# Reading mutations in a minibinder against acylphosphatase

The target was acylphosphatase from Shewanella amazonensis, a small enzyme that hydrolyses acyl phosphates.

Target sequence: MRRVLIRVKGKVQGVCFRRFALERARELGVTGYVTNMDDGSVQILAQGSAPLVEKLIDWCWEGSPAASVNAVEVNEDEADEIYLDFSITQS

The starting design was an 87-residue minibinder with four helices: MSLVEQFLAVAAQVAETIREFAEGSGESLEELIRRRKRLQERQAELWLEIVQRQAAREGLSVEDYQERRWRESPSLLEGVLEAAAAQ

Modelled complex:
């Protein structure tokens, strides 16, 4: 089981990024959340098997069809929260 | 080539550059990043053109069309591309 906090930077807000992330995460069976950040980045918390979490990270470099991704920063997350689904949260 | 076919071809190239970045390639890192960004810009242009045409066919703004597709389809990407390809 792997749990990461992902920060996606670039032209990633206003391009449906969160909606496409939701679709991809549910397709993979990865749980967590996606939210817009005040600095224009998108934050994803991803929880699941290591191979499936890696696939979501790889997808973050693509982003939504209209996105332009400059950076994907991944940090291991040590929080105890357990997520049973994947959702878009309001920041 | 149709707009859908052009979009899919460019999307595949974007995915390939991401794989090449993760695995390493003979291309310099700077060249790979520039190529990926150029491909993503082209992908965005093609996507917006497809969505604009589909929204116009339904008498909707692009924003309203995308919102409707999200509500009606488990996959926004596939739903839009399938509709466009049926044209």
């Amino acid at each position: 089981m792997r749990r990461v906090l992902i920060r996606v930077k670039g032209k990633v807000q206003g391009v449906c990024f969160r909606r496409f992330a939701l679709e991809r995460a549910r397709e993979l069976g990865v749980t967590g959340y996606v939210t817009n950040m005040d600095d224009g980045s998108v934050q994803i918390l991803a929880q699941g098997s290591a191979p499936l979490v890696e696939k979501l990270i790889d997808w973050c470099w693509e982003g939504s069809p209209a996105a332009s991704v400059n950076a994907v920063e991944v940090n291991e997350d040590e929080a105890d929260e357990i997520y049973l689904d994947f959702s878009i949260t309001q920041s | 080539m149709s707009l859908v076919e052009q979009f899919l071809a460019v999307a595949a190239q974007v995915a390939e550059t991401i794989r090449e970045f993760a695995e390493g390639s003979g291309e310099s890192l700077e060249e790979l990043i520039r190529r990926r960004k150029r491909l993503q810009e082209r992908q965005a242009e093609l996507w917006l053109e497809i969505v604009q045409r589909q929204a116009a066919r339904e008498g909707l703004s692009v924003e309203d069309y995308q919102e409707r597709r999200w509500r009606e389809s488990p996959s926004l990407l596939e739903g839009v591309l399938e509709a466009a390809a049926a044209q």

The site on the target combined a helix bearing R19, F20 and E23, another bearing W61 and E62, and a loop running from G63 to A67 into a strand. Below, target residues are always labelled as such, and all others belong to the binder. Every structure and every change in binding was computed, not measured.

Each candidate was made from the working design, the best so far, and compared with it. Mutations were carried forward only where stated.

## 1. L77Y

L77, in helix 4, rested against target F20. Following L77Y, the complex showed essentially unchanged predicted binding. The tyrosine kept that contact and also reached target P65, but the extra reach apparently added little, and leucine stayed.

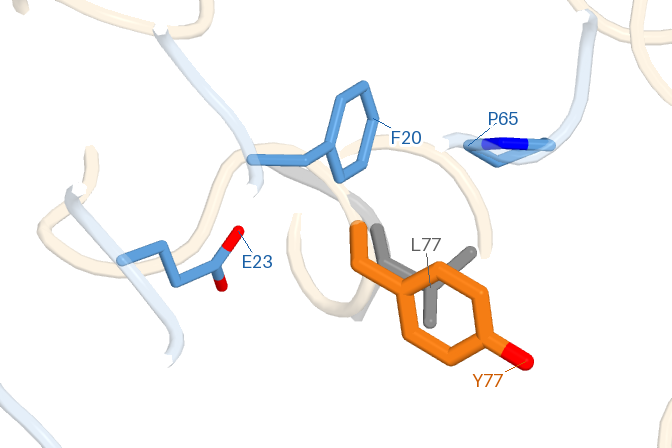
L77Y near target F20, E23 and P65, with the old side chain gray, the new one orange and target residues blue. These views use one predicted model apiece and draw its polar contacts as dashes; the description keeps to bonds found in a majority of the models.

## 2. F7I

F7, in helix 1, lay against target P65. F7I was expected to weaken the complex. The candidate could not be placed reliably on the target, so its contacts were unknown. Aromatic rings stack well on proline, and the shorter, branched isoleucine probably could not substitute.

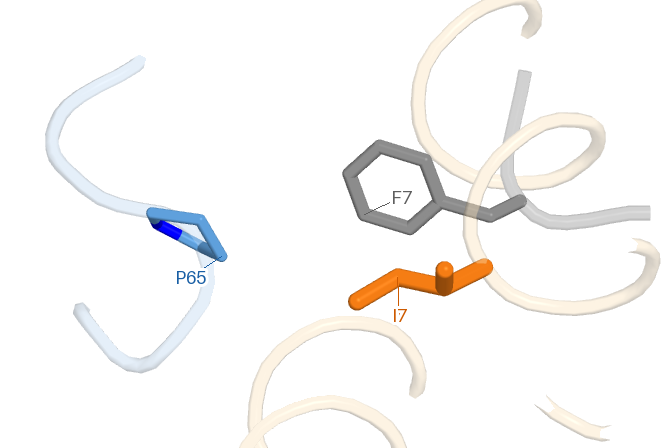
F7I beside target P65.

## 3. L76Q

L76, in helix 4, touched target F20 while its backbone hydrogen-bonded to target E23. Modelled with the target, the L76Q candidate was seemingly a weaker binder. No dependable arrangement emerged. Glutamine could offer the same backbone bond, so the likelier problem was a polar amide facing an aromatic ring.

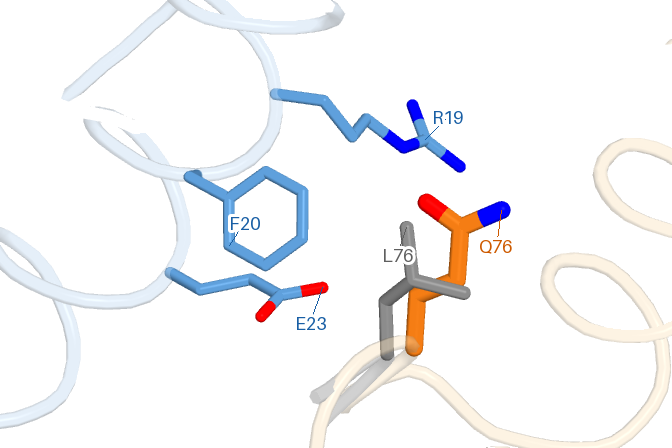
L76Q, laid onto the earlier design's pose, with target R19, F20 and E23.

## 4. W47I

W47, in helix 2, spanned target F20 and P65. In the working design, W47I seemed unfavorable to predicted binding. The candidate's placement was uncertain, but isoleucine was plausibly too small to cover both residues as the broad indole had.

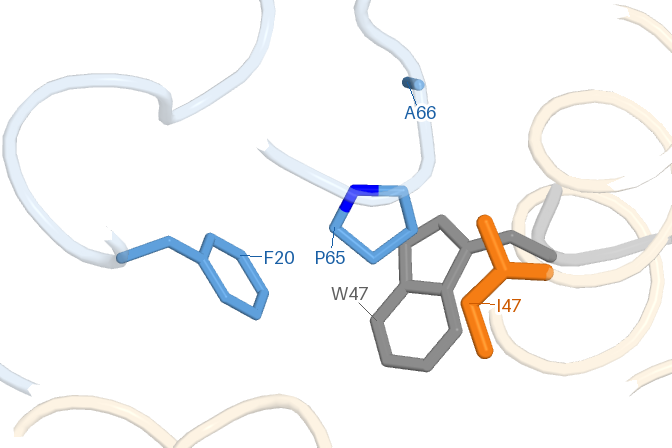
W47I, superimposed on the earlier pose, with target F20, P65 and A66.

## 5. A44I and W70Y

A44, in helix 2, sat against target A66, and W70, in helix 3, against target R19. The computed consequence of A44I with W70Y was that binding worsened. No trustworthy contacts could be read. Isoleucine may have crowded the target loop, although neither mutation was tested alone.

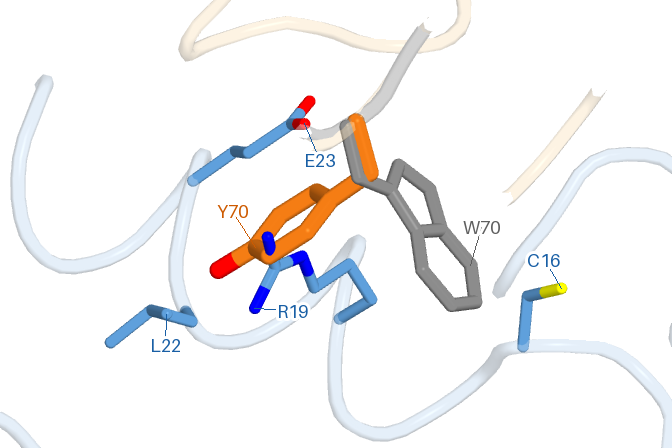
W70Y, laid onto the earlier pose, with target C16, R19, L22 and E23.

## 6. I18L and P74A

I18, in helix 1, contacted target W61 and E62, while the loop residue P74 grazed target E23. The I18L and P74A candidate was predicted to bind more weakly than the working design. Its position was unresolved. Altered branching at 18 or a loop loosened by losing proline could have been responsible.

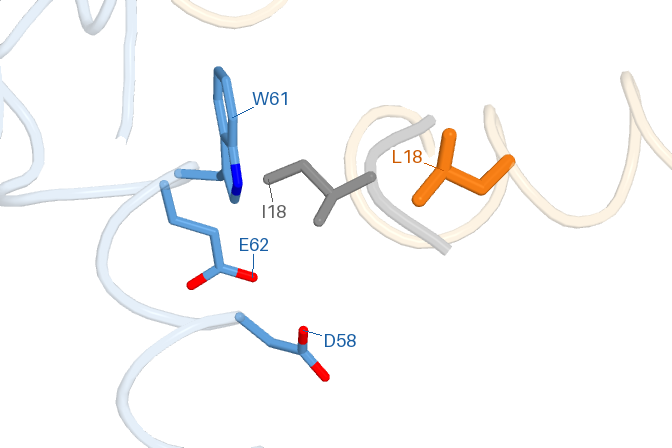
I18L, overlaid on the earlier pose, with target D58, W61 and E62.

## 7. R36I and R71W

R36, in helix 2, lay along target W61 and hydrogen-bonded to the backbone of target V69; R71, in helix 3, had no lasting contact. Following R36I and R71W, the complex showed impaired predicted binding. The geometry was unreliable. Isoleucine's side chain cannot hydrogen-bond, a plausible cost, though R71W may have contributed.

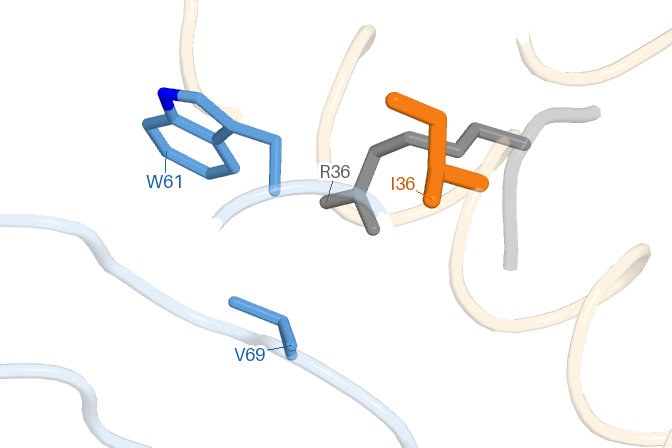
R36I, laid onto the earlier pose, with target W61 and V69.

## 8. A15R

A15, in helix 1, only brushed target E62. A15R was expected to strengthen the complex. The arginine lay against target E62 and formed a salt bridge with it, probably supplying the reach and complementary charge that alanine lacked. A15R entered the working design.

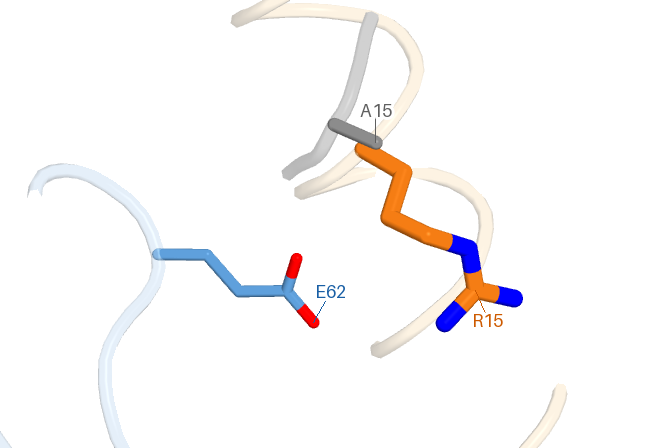
A15R beside target E62.

## 9. R36F and L48F

R36 engaged target W61 and the backbone of target V69, while L48, also in helix 2, skimmed target A66. Modelled with R36F and L48F, the candidate was seemingly a far weaker binder. It found no convincing placement. Losing the hydrogen-bond donor at 36 was again suspect, but added bulk at 48 could not be excluded.

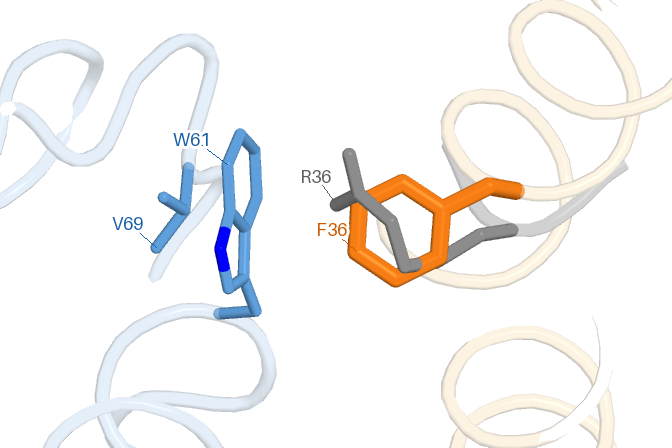
R36F with target W61 and V69.

## 10. W47T

In this working design, W47 leaned on target P65. W47T seemed highly unfavorable to predicted binding. Its contacts could not be established, but threonine, like isoleucine earlier, probably left too little nonpolar surface to cover the proline.

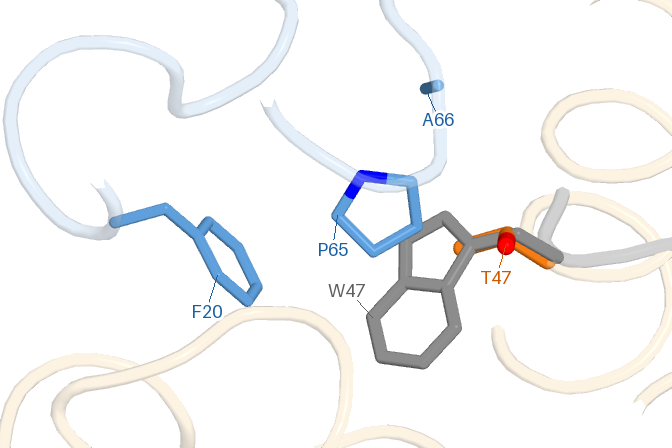
W47T, superimposed on the earlier pose, with target F20, P65 and A66.

## 11. A22K and Q43R

A22, in helix 1, had no stable contact, and Q43, in helix 2, hydrogen-bonded to the backbone of target P65. With A22K and Q43R together, computed binding improved greatly.

K22 formed a salt bridge with target D58. R43 rested on target P65 and hydrogen-bonded to the backbone of target E62, S64, P65 and A67. Nearby, R36 gained a backbone bond to target W61, while Q40 traded its bonds to target W61 and E62 for contact with target S68 and a bond to the backbone of target V69.

Arginine's guanidinium group probably suited the loop's carbonyl oxygens, while lysine complemented an acidic neighbour. The credit could not be divided, and both mutations were carried forward.

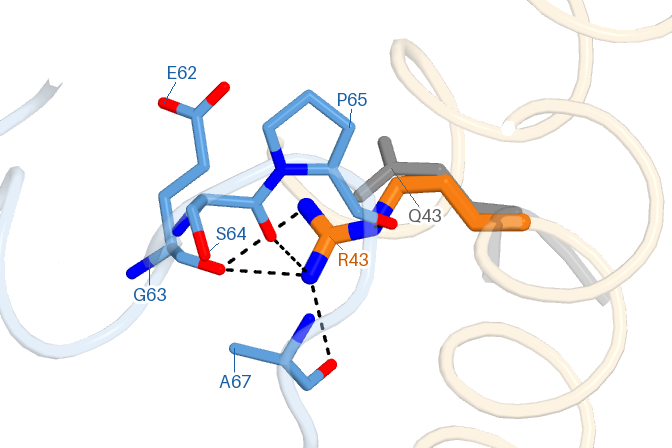
Q43R with target E62, G63, S64, P65 and A67.

## 12. R36K

R36 now bonded to the backbone of target W61 and V69 and also lay against that tryptophan. The R36K candidate was predicted to bind on par with the working design. Lysine lost the packing but kept the bonds, suggesting that a long, positive donor was what mattered. Arginine stayed.

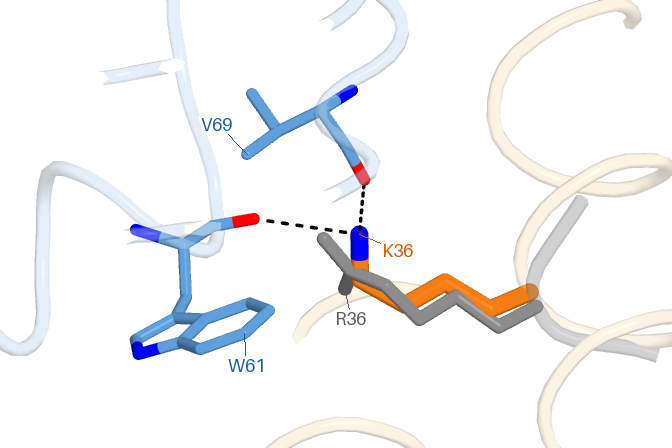
R36K with target W61 and V69.

## 13. R43F

R43 bonded to the backbone of target E62, S64, P65 and A67. Following R43F, the complex showed severely impaired predicted binding. No reliable structure resulted. Phenylalanine offered bulk without hydrogen-bond donors, presumably leaving the loop's carbonyls without a partner.

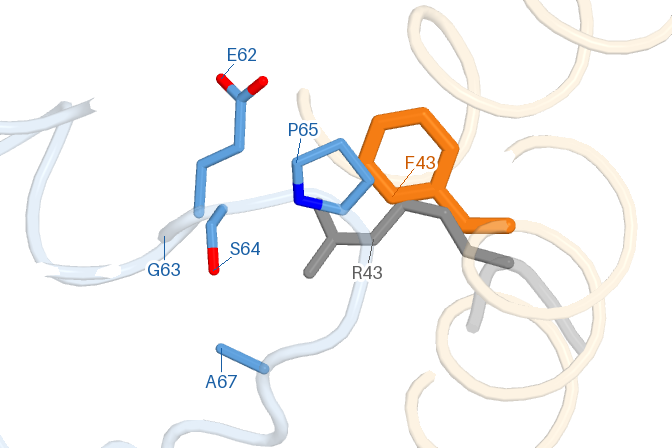
R43F with target E62, G63, S64, P65 and A67.

## 14. A9E and W70M

A9, in helix 1, made no persistent contact, and W70 lay against target R19. A9E with W70M was expected to leave the complex about as strong. E9 remained unengaged, and M70 kept the contact with target R19, which apparently did not require a ring. Neither mutation was adopted from this candidate.

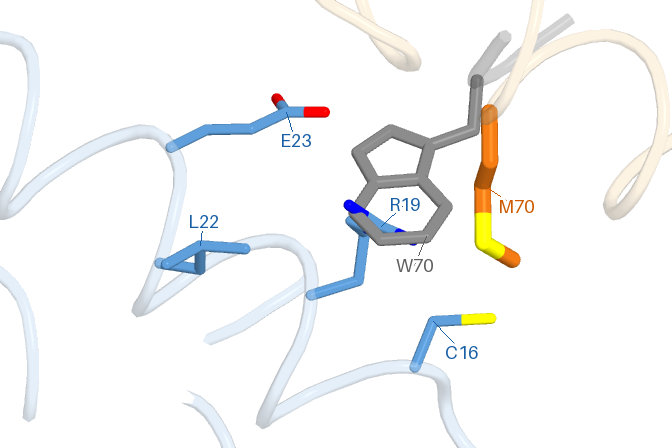
W70M with target C16, R19, L22 and E23.

## 15. Q66L

Q66, in helix 3, made glancing contact with target C16. Modelled in the complex, the Q66L candidate was seemingly a stronger binder. Leucine touched the cysteine just as lightly, so the contacts did not explain the gain. It may have stabilised the binder's own helix. Q66L joined the working design.

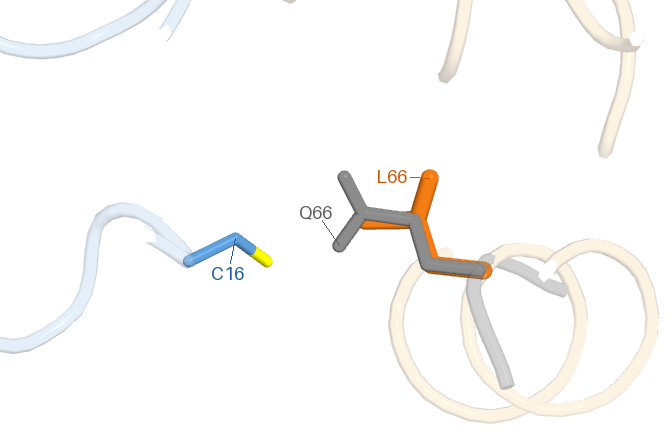
Q66L beside target C16.

## 16. W47Y and E67W

W47 covered target F20 and P65, while E67, in helix 3, scarcely reached target R19. Together, W47Y and E67W seemed strongly unfavorable to predicted binding.

Y47 retained only target P65, and W67 made no consistent contact. R36 lost its bonds to the backbone of target W61 and V69, although V14 met target E62, and K22 added packing against target D58 and a salt bridge to target E54. The smaller ring may have let the binder shift, but E67W could have shared the blame.

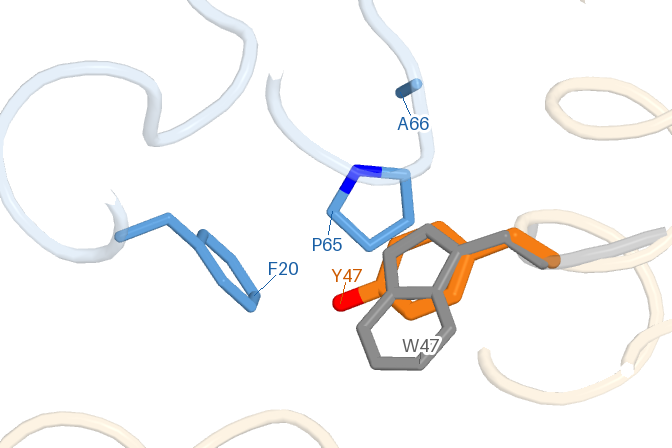
W47Y with target F20, P65 and A66.

## 17. I18V

I18 sat against target W61 and E62. When I18V was introduced, computed binding held. Valine kept those contacts and added target D58, probably fitting similarly because it branches at the same carbon as isoleucine. The working design did not change.

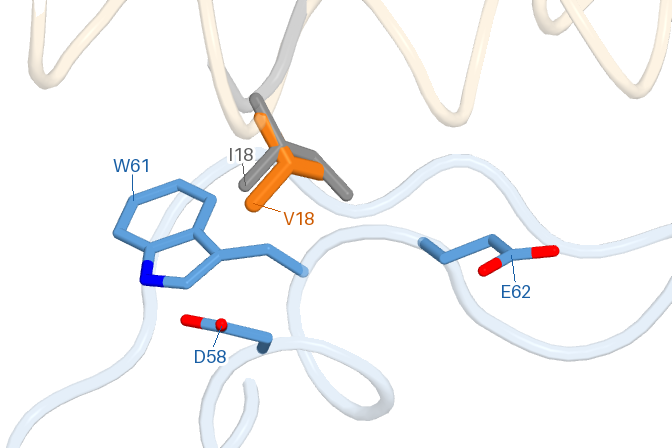
I18V with target D58, W61 and E62.

## 18. R43L

R43 held the backbone of target E62, S64, P65 and A67. The R43L candidate was predicted to bind far more weakly than the working design.

Leucine merely grazed target P65. R36 lost its bond to target W61, and Q40 lost target S68 and V69. New contacts from K22 to target E54 and D58, and from K37 to target N70, apparently could not compensate. As with phenylalanine, the likely cause was the loss of arginine's hydrogen bonds.

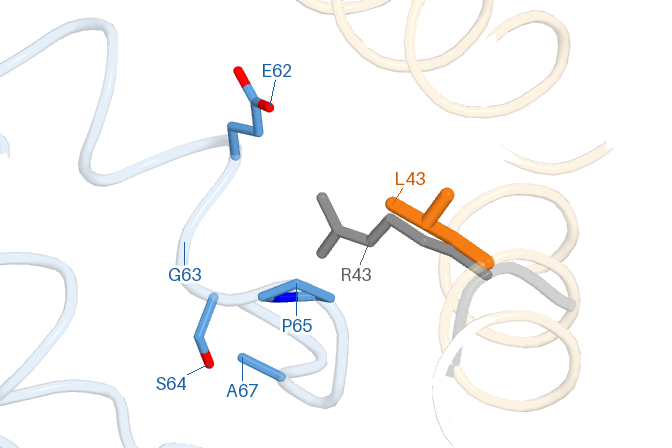
R43L with target E62, G63, S64, P65 and A67.

## 19. I18V and W70M

I18 touched target W61 and E62, and W70 touched target R19. Following I18V and W70M, the complex showed improved predicted binding.

V18 again added target D58. M70 lay against target R19, and the backbones of both M70 and the loop residue S73 now hydrogen-bonded to that arginine. Neither mutation had helped in its earlier candidate, so the smaller side chains may have jointly let the binder settle closer. Both were kept.

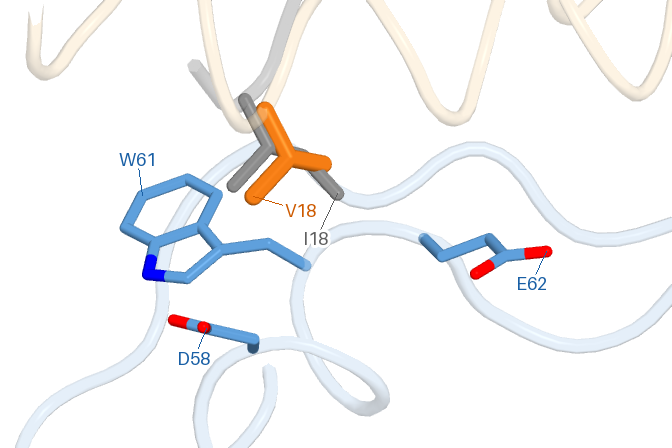
I18V with target D58, W61 and E62.

## The resulting design

Candidate 19 ranked best overall, with predicted binding far better than that of the starting design. It carried A15R, I18V, A22K, Q43R, Q66L and W70M.

Final sequence: MSLVEQFLAVAAQVRETVREFKEGSGESLEELIRRRKRLQERRAELWLEIVQRQAAREGLSVEDYLERRMRESPSLLEGVLEAAAAQ

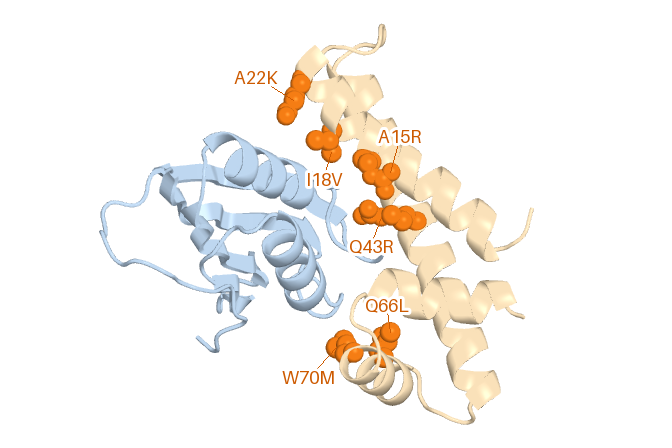
The whole final complex, with the target pale blue, the binder pale orange and side chains that differ from the start as orange spheres.

## What this target wanted from a binder

The predictions favored long, positive hydrogen-bond donors facing the target's exposed backbone: arginine at 43 for the loop around target P65, and arginine or lysine at 36 for target W61 and V69, with Q40 alongside. They also favored positive charge opposite the acidic helix, with R15 meeting target E62 and K22, introduced only together with R43, meeting target D58.

Around target F20 and P65, the preference was for aromatic F7 and W47 and nonpolar L76, while position 77 accepted leucine or tyrosine. Valine at 18 and methionine at 70 were favored as a pair, and leucine at 66 for reasons the contacts left open.

The clearest things to avoid were hydrophobic replacements at 43, smaller side chains at 7 or 47, and a polar one at 76. Hydrophobic residues at 36 and extra bulk at 44 or 48 also appeared in candidates with weaker predicted binding, though always beside another mutation.